Nanobody variants against a Flavobacteriaceae SnoaL-like domain-containing protein

The target is a SnoaL-like domain-containing protein from Flavobacteriaceae: MTTQEVADKLVSLCREGKYPEAYGLYANDAVSIEMPGVPNEVTEGLDNILKGFEQWASMIEESHGGTVGDPVVAGNHFVVPMTSDVTFKDGRRVNMEELSMYQVEGGKIKKASFHYDPTTMF

The starting nanobody, numbered sequentially and not by an antibody scheme, is: EVQLVESGGGLVQPGGSLTLSCAASGSTHLIYIMAWYRQAPGKKRELVAGIRLDGDTKYMDSVKGRFTISRDNAKNSVYLQMNSLRAEDTAVYYCAALGSYIRPESYWGQGTLVTVSS

All structures and effects described here are predictions from a structural model, and none has been verified by experiment.

The first variant changes the binder's isoleucine 51 to tryptophan in CDR2 and proline 104 to isoleucine in CDR3, and is predicted to weaken binding. In the starting design, Ile51 only grazes target Phe122, while Pro104 rests against target Trp56, Met59 and Phe88 and hydrogen bonds through its backbone to target Arg92. The variant has no reliable pose, so loss of the proline's fit is only a possible cause. The starting design remains the baseline.

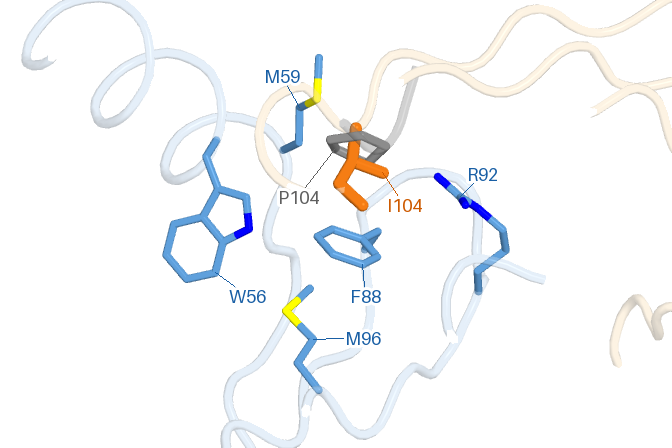
Proline 104 to isoleucine, with the old side chain gray, the new one orange, and target Trp56, Met59, Phe88, Arg92 and Met96 blue. Throughout, dashed lines are the polar contacts of just the one model drawn; the text counts only contacts that most of the models share.

Changing glycine 50 to tyrosine in CDR2 and glycine 99 to tyrosine in CDR3 is expected to hurt. Gly50 lies at the edge of target Phe122, and the Gly99 backbone hydrogen bonds to target Arg92. One or both sites may lack room for a ring, but the variant cannot be placed with confidence.

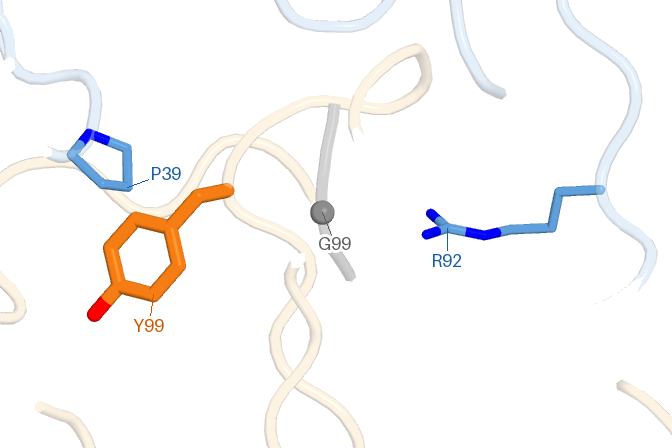
Glycine 99 to tyrosine, laid onto the baseline pose, with target Pro39 and Arg92.

Substituting isoleucine 102 to lysine in CDR3 is predicted to strengthen binding. Isoleucine lies against target Glu34 and Tyr116, whereas lysine keeps the Glu34 contact and forms salt bridges with target Glu34 and Glu98. A positive charge probably suits this acidic patch better than a hydrocarbon does. This variant becomes the baseline.

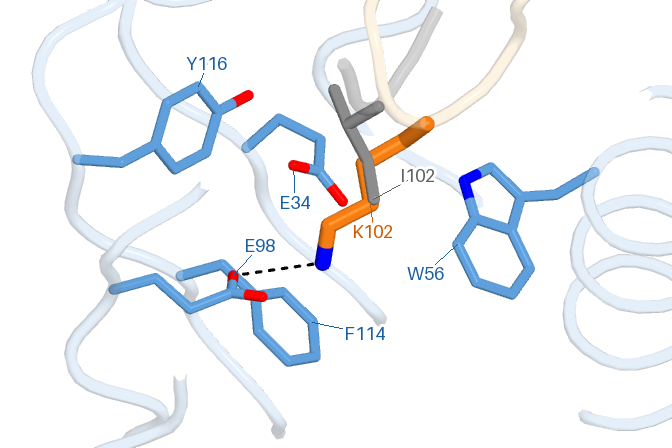
Isoleucine 102 to lysine, with target Glu34, Trp56, Glu98, Phe114 and Tyr116.

With leucine 98 to histidine in CDR3, predicted binding is reduced. Both side chains lean on target Arg92, and binder Ser106 even gains a hydrogen bond to target Asp90, so the contacts do not explain the decline.

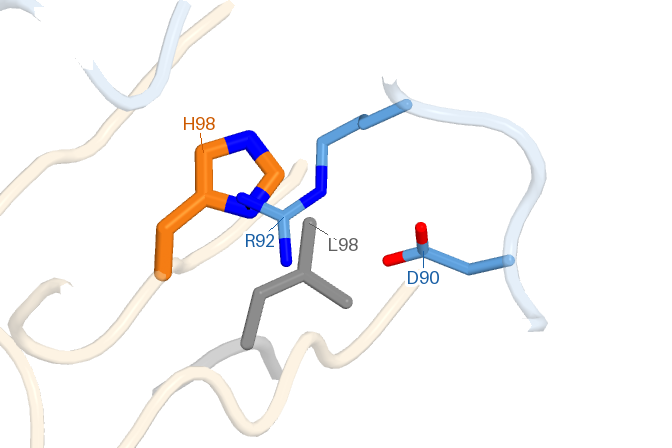
Leucine 98 to histidine, with target Asp90 and Arg92.

The next variant combines histidine 29 to serine in CDR1 with arginine 52 to leucine and lysine 58 to methionine in CDR2, and it outperforms the baseline in silico. Position 29 stays marginal to target Pro39. Position 52 trades target Thr119 for Pro118, and both CDR2 positions keep their contact with target Phe122. Uncharged side chains may suit this largely nonpolar stretch, although no substitution is tested alone. All three are carried forward.

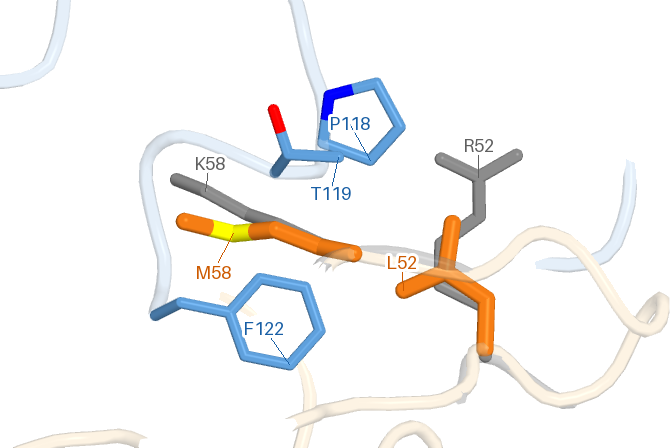
Arginine 52 to leucine and lysine 58 to methionine, with the old binder laid onto the new pose beside target Pro118, Thr119 and Phe122.

For leucine 98 to glutamate with arginine 103 to glutamine, both in CDR3, the predicted effect is strongly negative. Glu98 turns a packing contact with target Arg92 into a salt bridge, and Gln103 hydrogen bonds to target Asn40, which Arg103 scarcely reached. These apparent gains do not account for the result. One possibility is that a less positive loop is a poorer match for the target's acidic residues.

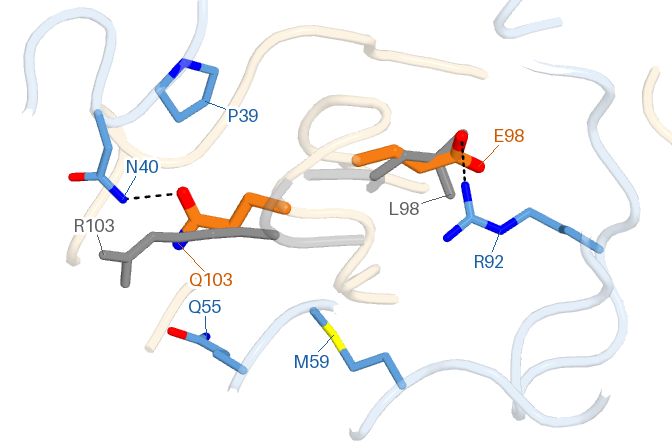
Arginine 103 to glutamine and leucine 98 to glutamate, with target residues including Asn40, Gln55 and Arg92.

Pairing arginine 103 to glutamine with serine 106 to histidine, also in CDR3, is expected to hurt. Gln103 again bonds to target Asn40, while His106 preserves serine's hydrogen bond to target Asp90 and adds one to target Arg92. Nothing in these contacts reveals the cost.

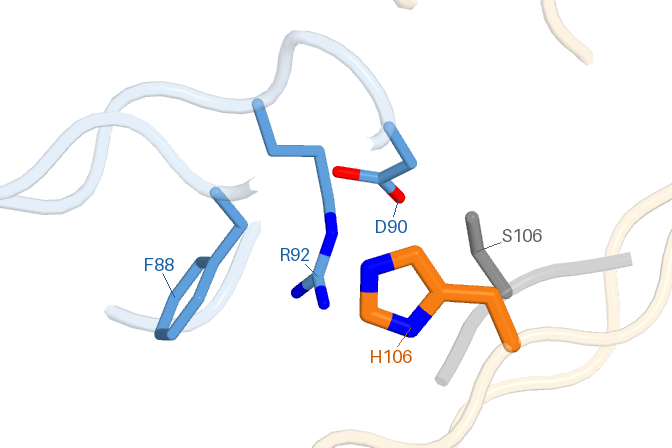
Serine 106 to histidine, with target Phe88, Asp90 and Arg92.

Changing glycine 50 to leucine in CDR2 and glutamate 105 to aspartate in CDR3 is predicted to weaken binding greatly. In the baseline, Gly50 skims target Phe122 and Glu105 hydrogen bonds to target Gln55. Leucine might crowd its site, or the shorter aspartate might fall out of reach, but there is no dependable pose to check either idea.

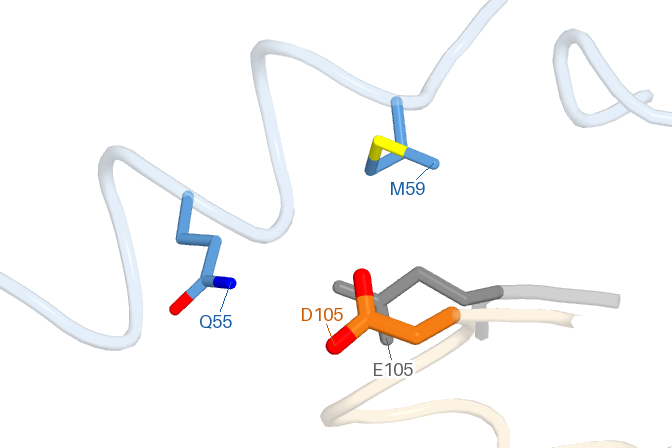
Glutamate 105 to aspartate, with target Gln55 and Met59.

A variant with isoleucine 31 to tryptophan in CDR1 and lysine 102 to isoleucine underperforms by a wide margin in silico. Trp31 makes fuller contact with target Pro39 than isoleucine did. Ile102 still touches target Glu34 but loses target Phe114 and carries no charge. Given the earlier gain from lysine alone, its removal probably contributes.

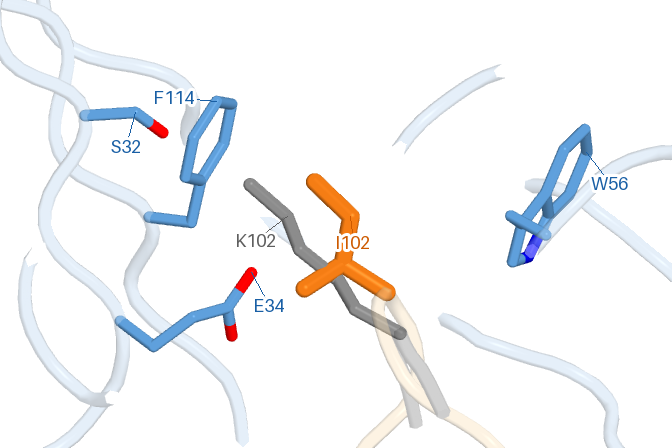
Lysine 102 to isoleucine, with target Ser32, Glu34, Trp56 and Phe114.

Predicted binding is sharply reduced by proline 104 to tyrosine with serine 106 to asparagine. The substitutions remove the proline seated on target Trp56, Met59 and Phe88 and the serine bonded to target Asp90, and no trustworthy pose emerges. As in the first variant, proline's compact, rigid ring may be missed, though neither variant isolates it.

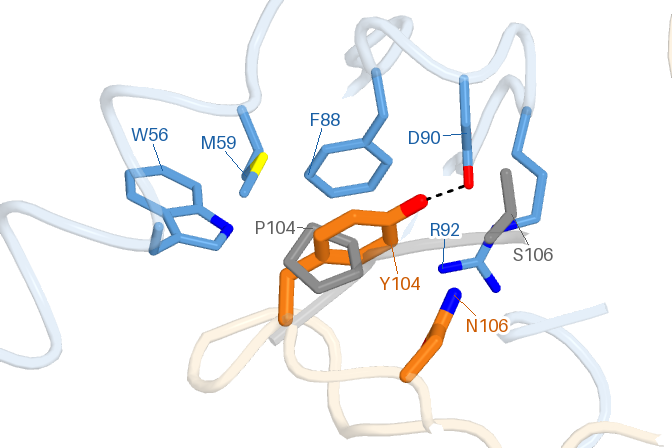
Proline 104 to tyrosine and serine 106 to asparagine, with target Trp56, Met59, Phe88, Asp90 and Arg92.

Changing leucine 30 to glycine in CDR1 and isoleucine 51 to leucine in CDR2 is expected to help. Both positions stay peripheral, the first near target Pro39 and Asn40 and the second near target Phe122. New contacts appear elsewhere on the binder: framework Arg45 hydrogen bonds to the backbone of target Asp90, Leu53 meets target Pro39, and Arg103 bonds to target Thr43. The benefit may therefore come indirectly, from how the loops settle. Both substitutions join the baseline.

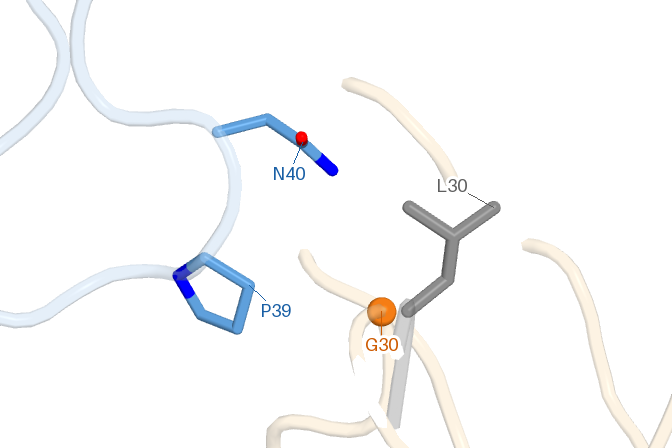
Leucine 30 to glycine, with target Pro39 and Asn40.

Together in CDR3, leucine 98 to phenylalanine, tyrosine 101 to phenylalanine and arginine 103 to proline have a strongly negative predicted effect. Position 98 stays against target Arg92. Tyr101 lay against target Trp56, Phe88, Val94, Met96 and Met121, with a backbone hydrogen bond to Trp56, and Phe101 loses both Trp56 and Val94. Pro103 touches target Gln55 but gives up arginine's bonds to target Asn40 and Thr43, and binder Pro104 loses its bond to target Arg92. The lost hydrogen bonds are a plausible cause.

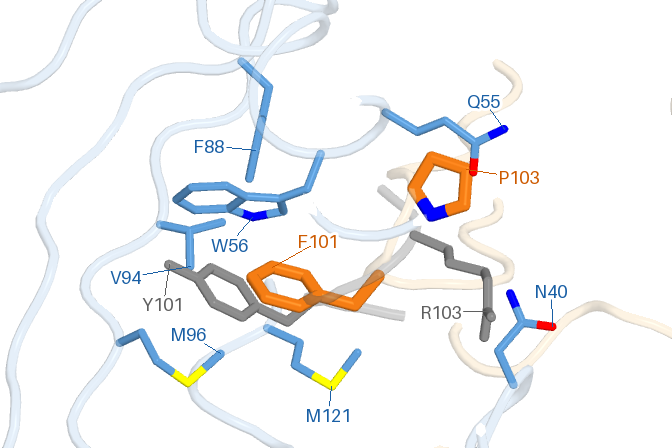
Tyrosine 101 to phenylalanine and arginine 103 to proline, with target residues including Asn40, Gln55, Trp56, Phe88 and Met96.

Combining glycine 50 to leucine with glutamate 105 to threonine is expected to hurt considerably. Leu50 now presses on target Phe122, but binder Leu52 loses its hold on that ring. Thr105 only brushes target Arg92, whereas glutamate bonded to target Gln55 and lay against target Met59. Either disturbance could be responsible.

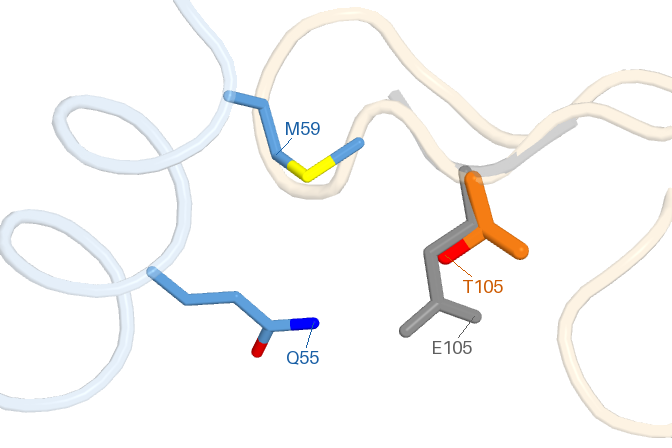
Glutamate 105 to threonine, with target Gln55 and Met59.

With tyrosine 101 to aspartate and serine 106 to threonine, predicted binding is greatly reduced. The variant's pose is too uncertain to show whether position 106 still bonds to target Asp90. Aspartate removes a broadly packed ring and may bring negative charge near target Glu34 and Glu98, a likely mismatch.

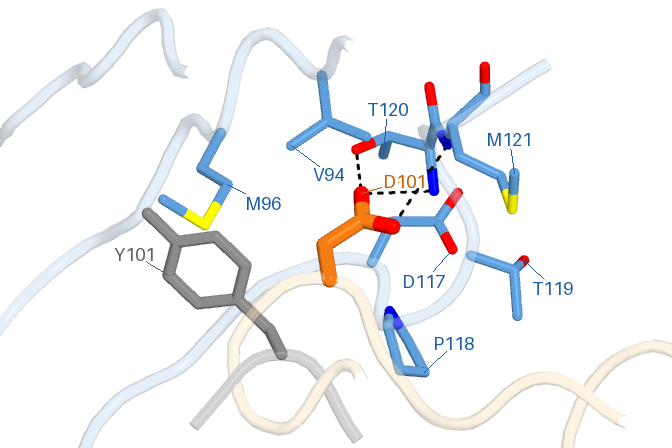
Tyrosine 101 to aspartate, with target Val94, Met96 and Asp117 through Met121.

Changing tyrosine 101 to isoleucine and glutamate 105 to lysine is predicted to weaken binding markedly. Ile101 keeps the backbone bond and most of tyrosine's nonpolar neighbours, but no longer packs against target Trp56. Lys105 leaves target Gln55 and Met59 and hardly reaches target Arg92. Both changes thin the contact with the same target helix, which may explain the drop.

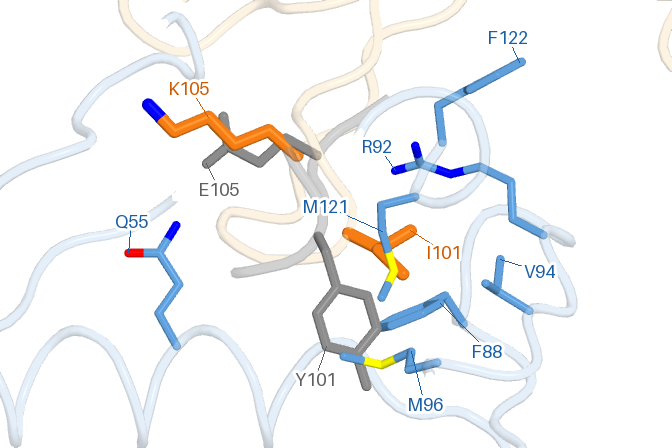
Tyrosine 101 to isoleucine and glutamate 105 to lysine, with target residues including Gln55, Phe88, Arg92, Met96 and Met121.

On its own, glycine 99 to tyrosine underperforms severely in silico. Glycine just grazes target Met121, and tyrosine finds no stable partner. Meanwhile, binder Tyr101 loses its packing with target Trp56 and Phe88, and binder Arg45 loses its bond to target Asp90. Glycine probably permits a CDR3 shape that the bulky ring disturbs.

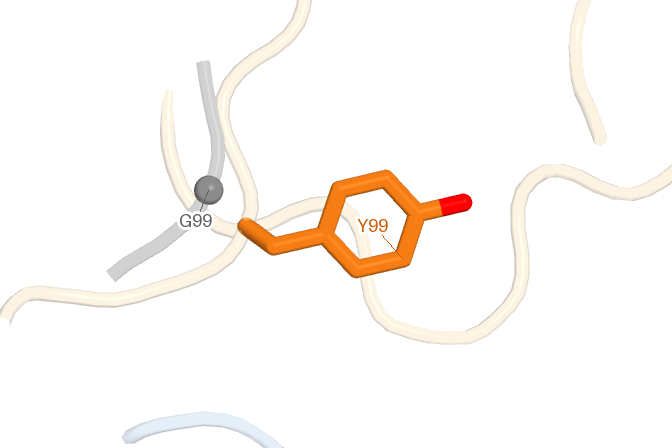
Glycine 99 to tyrosine, with no target residue close enough to be drawn.

For methionine 58 to lysine with tyrosine 101 to arginine, the predicted effect is positive. Lys58, the starting residue, keeps the contact with target Phe122 and adds packing on target Thr119 and a hydrogen bond to its backbone. Arg101 retains the backbone bond to target Trp56 and the contact with target Met121. Its side chain leaves target Trp56, Phe88, Val94 and Met96 to lie along Phe114 and Tyr116 and form salt bridges with Glu34 and Glu98. The acidic patch appears to accept another positive charge, though the two substitutions cannot be credited separately. Both enter the baseline.

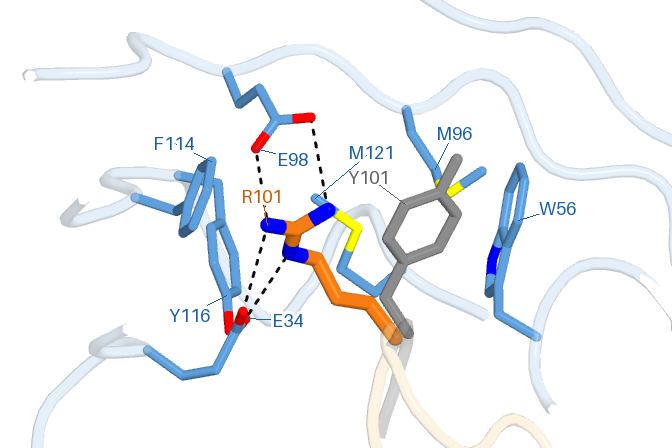
Tyrosine 101 to arginine, with target residues including Glu34, Trp56, Glu98, Phe114 and Tyr116.

Changing arginine 101 to tyrosine and lysine 102 to arginine is expected to hurt. Tyr101 returns to its former nonpolar neighbours, and Arg102 bridges to target Glu34 and Glu98, where the baseline lysine bridged only to Glu34. Binder Lys58 also loses its bond to target Thr119. This suggests that one arginine cannot replace the adjacent pair of positive side chains.

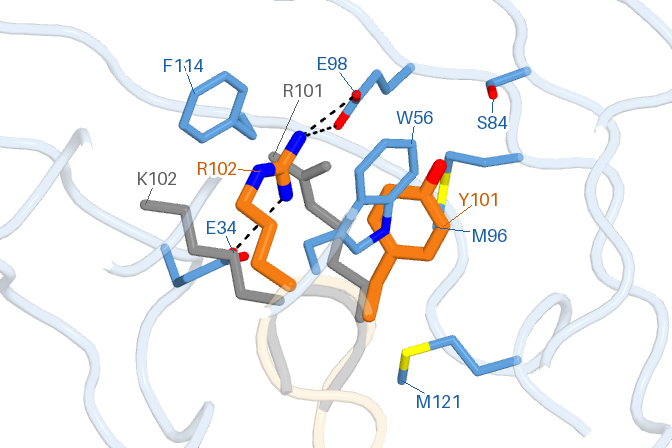
Arginine 101 to tyrosine and lysine 102 to arginine, with target residues including Glu34, Trp56, Met96, Glu98 and Phe114.

Predicted binding is much reduced by leucine 98 to glutamate with serine 106 to glutamine. Glu98 exchanges leucine's packing against target Arg92 and Phe122 for a hydrogen bond to target Thr120. Gln106 touches target Arg92 but loses serine's bond to target Asp90. The pose shifts, and framework Tyr37 and Arg45 lose their contacts with target Arg92 and Asp90, suggesting that the original pair helps seat the binder.

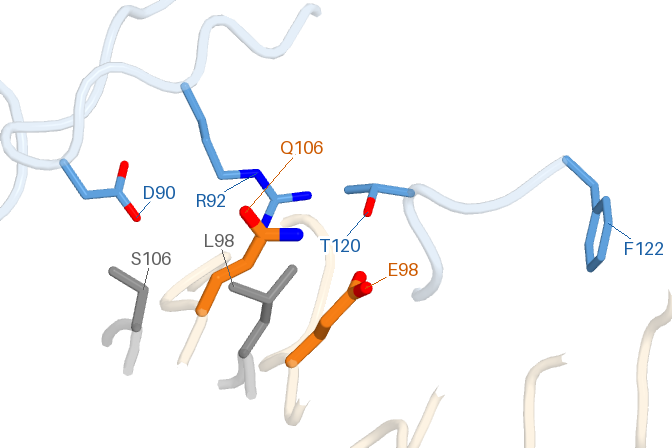
Leucine 98 to glutamate and serine 106 to glutamine, with target Asp90, Arg92, Thr120 and Phe122.

The best design overall differs from the start by Ser29, Gly30, Leu51, Leu52, Arg101 and Lys102, with position 58 back at lysine. It far outperforms the start in silico, and its interface is modelled with confidence.

Its sequence is: EVQLVESGGGLVQPGGSLTLSCAASGSTSGIYIMAWYRQAPGKKRELVAGLLLDGDTKYMDSVKGRFTISRDNAKNSVYLQMNSLRAEDTAVYYCAALGSRKRPESYWGQGTLVTVSS

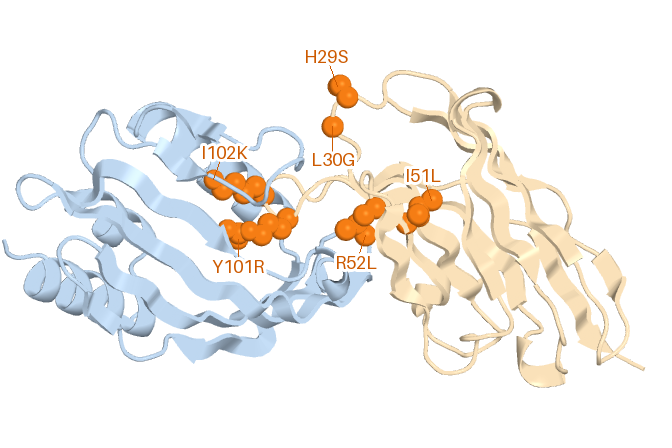
The final complex, with the target pale blue, the binder pale orange and the side chains that differ from the start as orange spheres.

The predictions favor long, positive side chains at binder positions 101 and 102, facing target Glu34 and Glu98. Lys102 has the clearest support because it was tested alone. They also favor Gly99, probably for loop shape, and leucine at 98, against target Arg92 and Phe122. Evidence from combined substitutions supports keeping the compact Pro104 on target Trp56, Met59 and Phe88, Arg103 by target Asn40, Glu105 by target Met59, and the small, polar Ser106 at target Asp90. In CDR2, the favored design covers target Pro118, Thr119 and Phe122 with nonpolar Leu52 and the long side chain of Lys58.

The same predictions argue against tyrosine at binder position 99 and histidine at 98. Less directly, they disfavor bulk at 50, acidic residues at 98 or 101, and any of the tested replacements for Pro104. An added hydrogen bond or salt bridge is not reason enough to keep a substitution, since several variants gain one while predicted binding falls.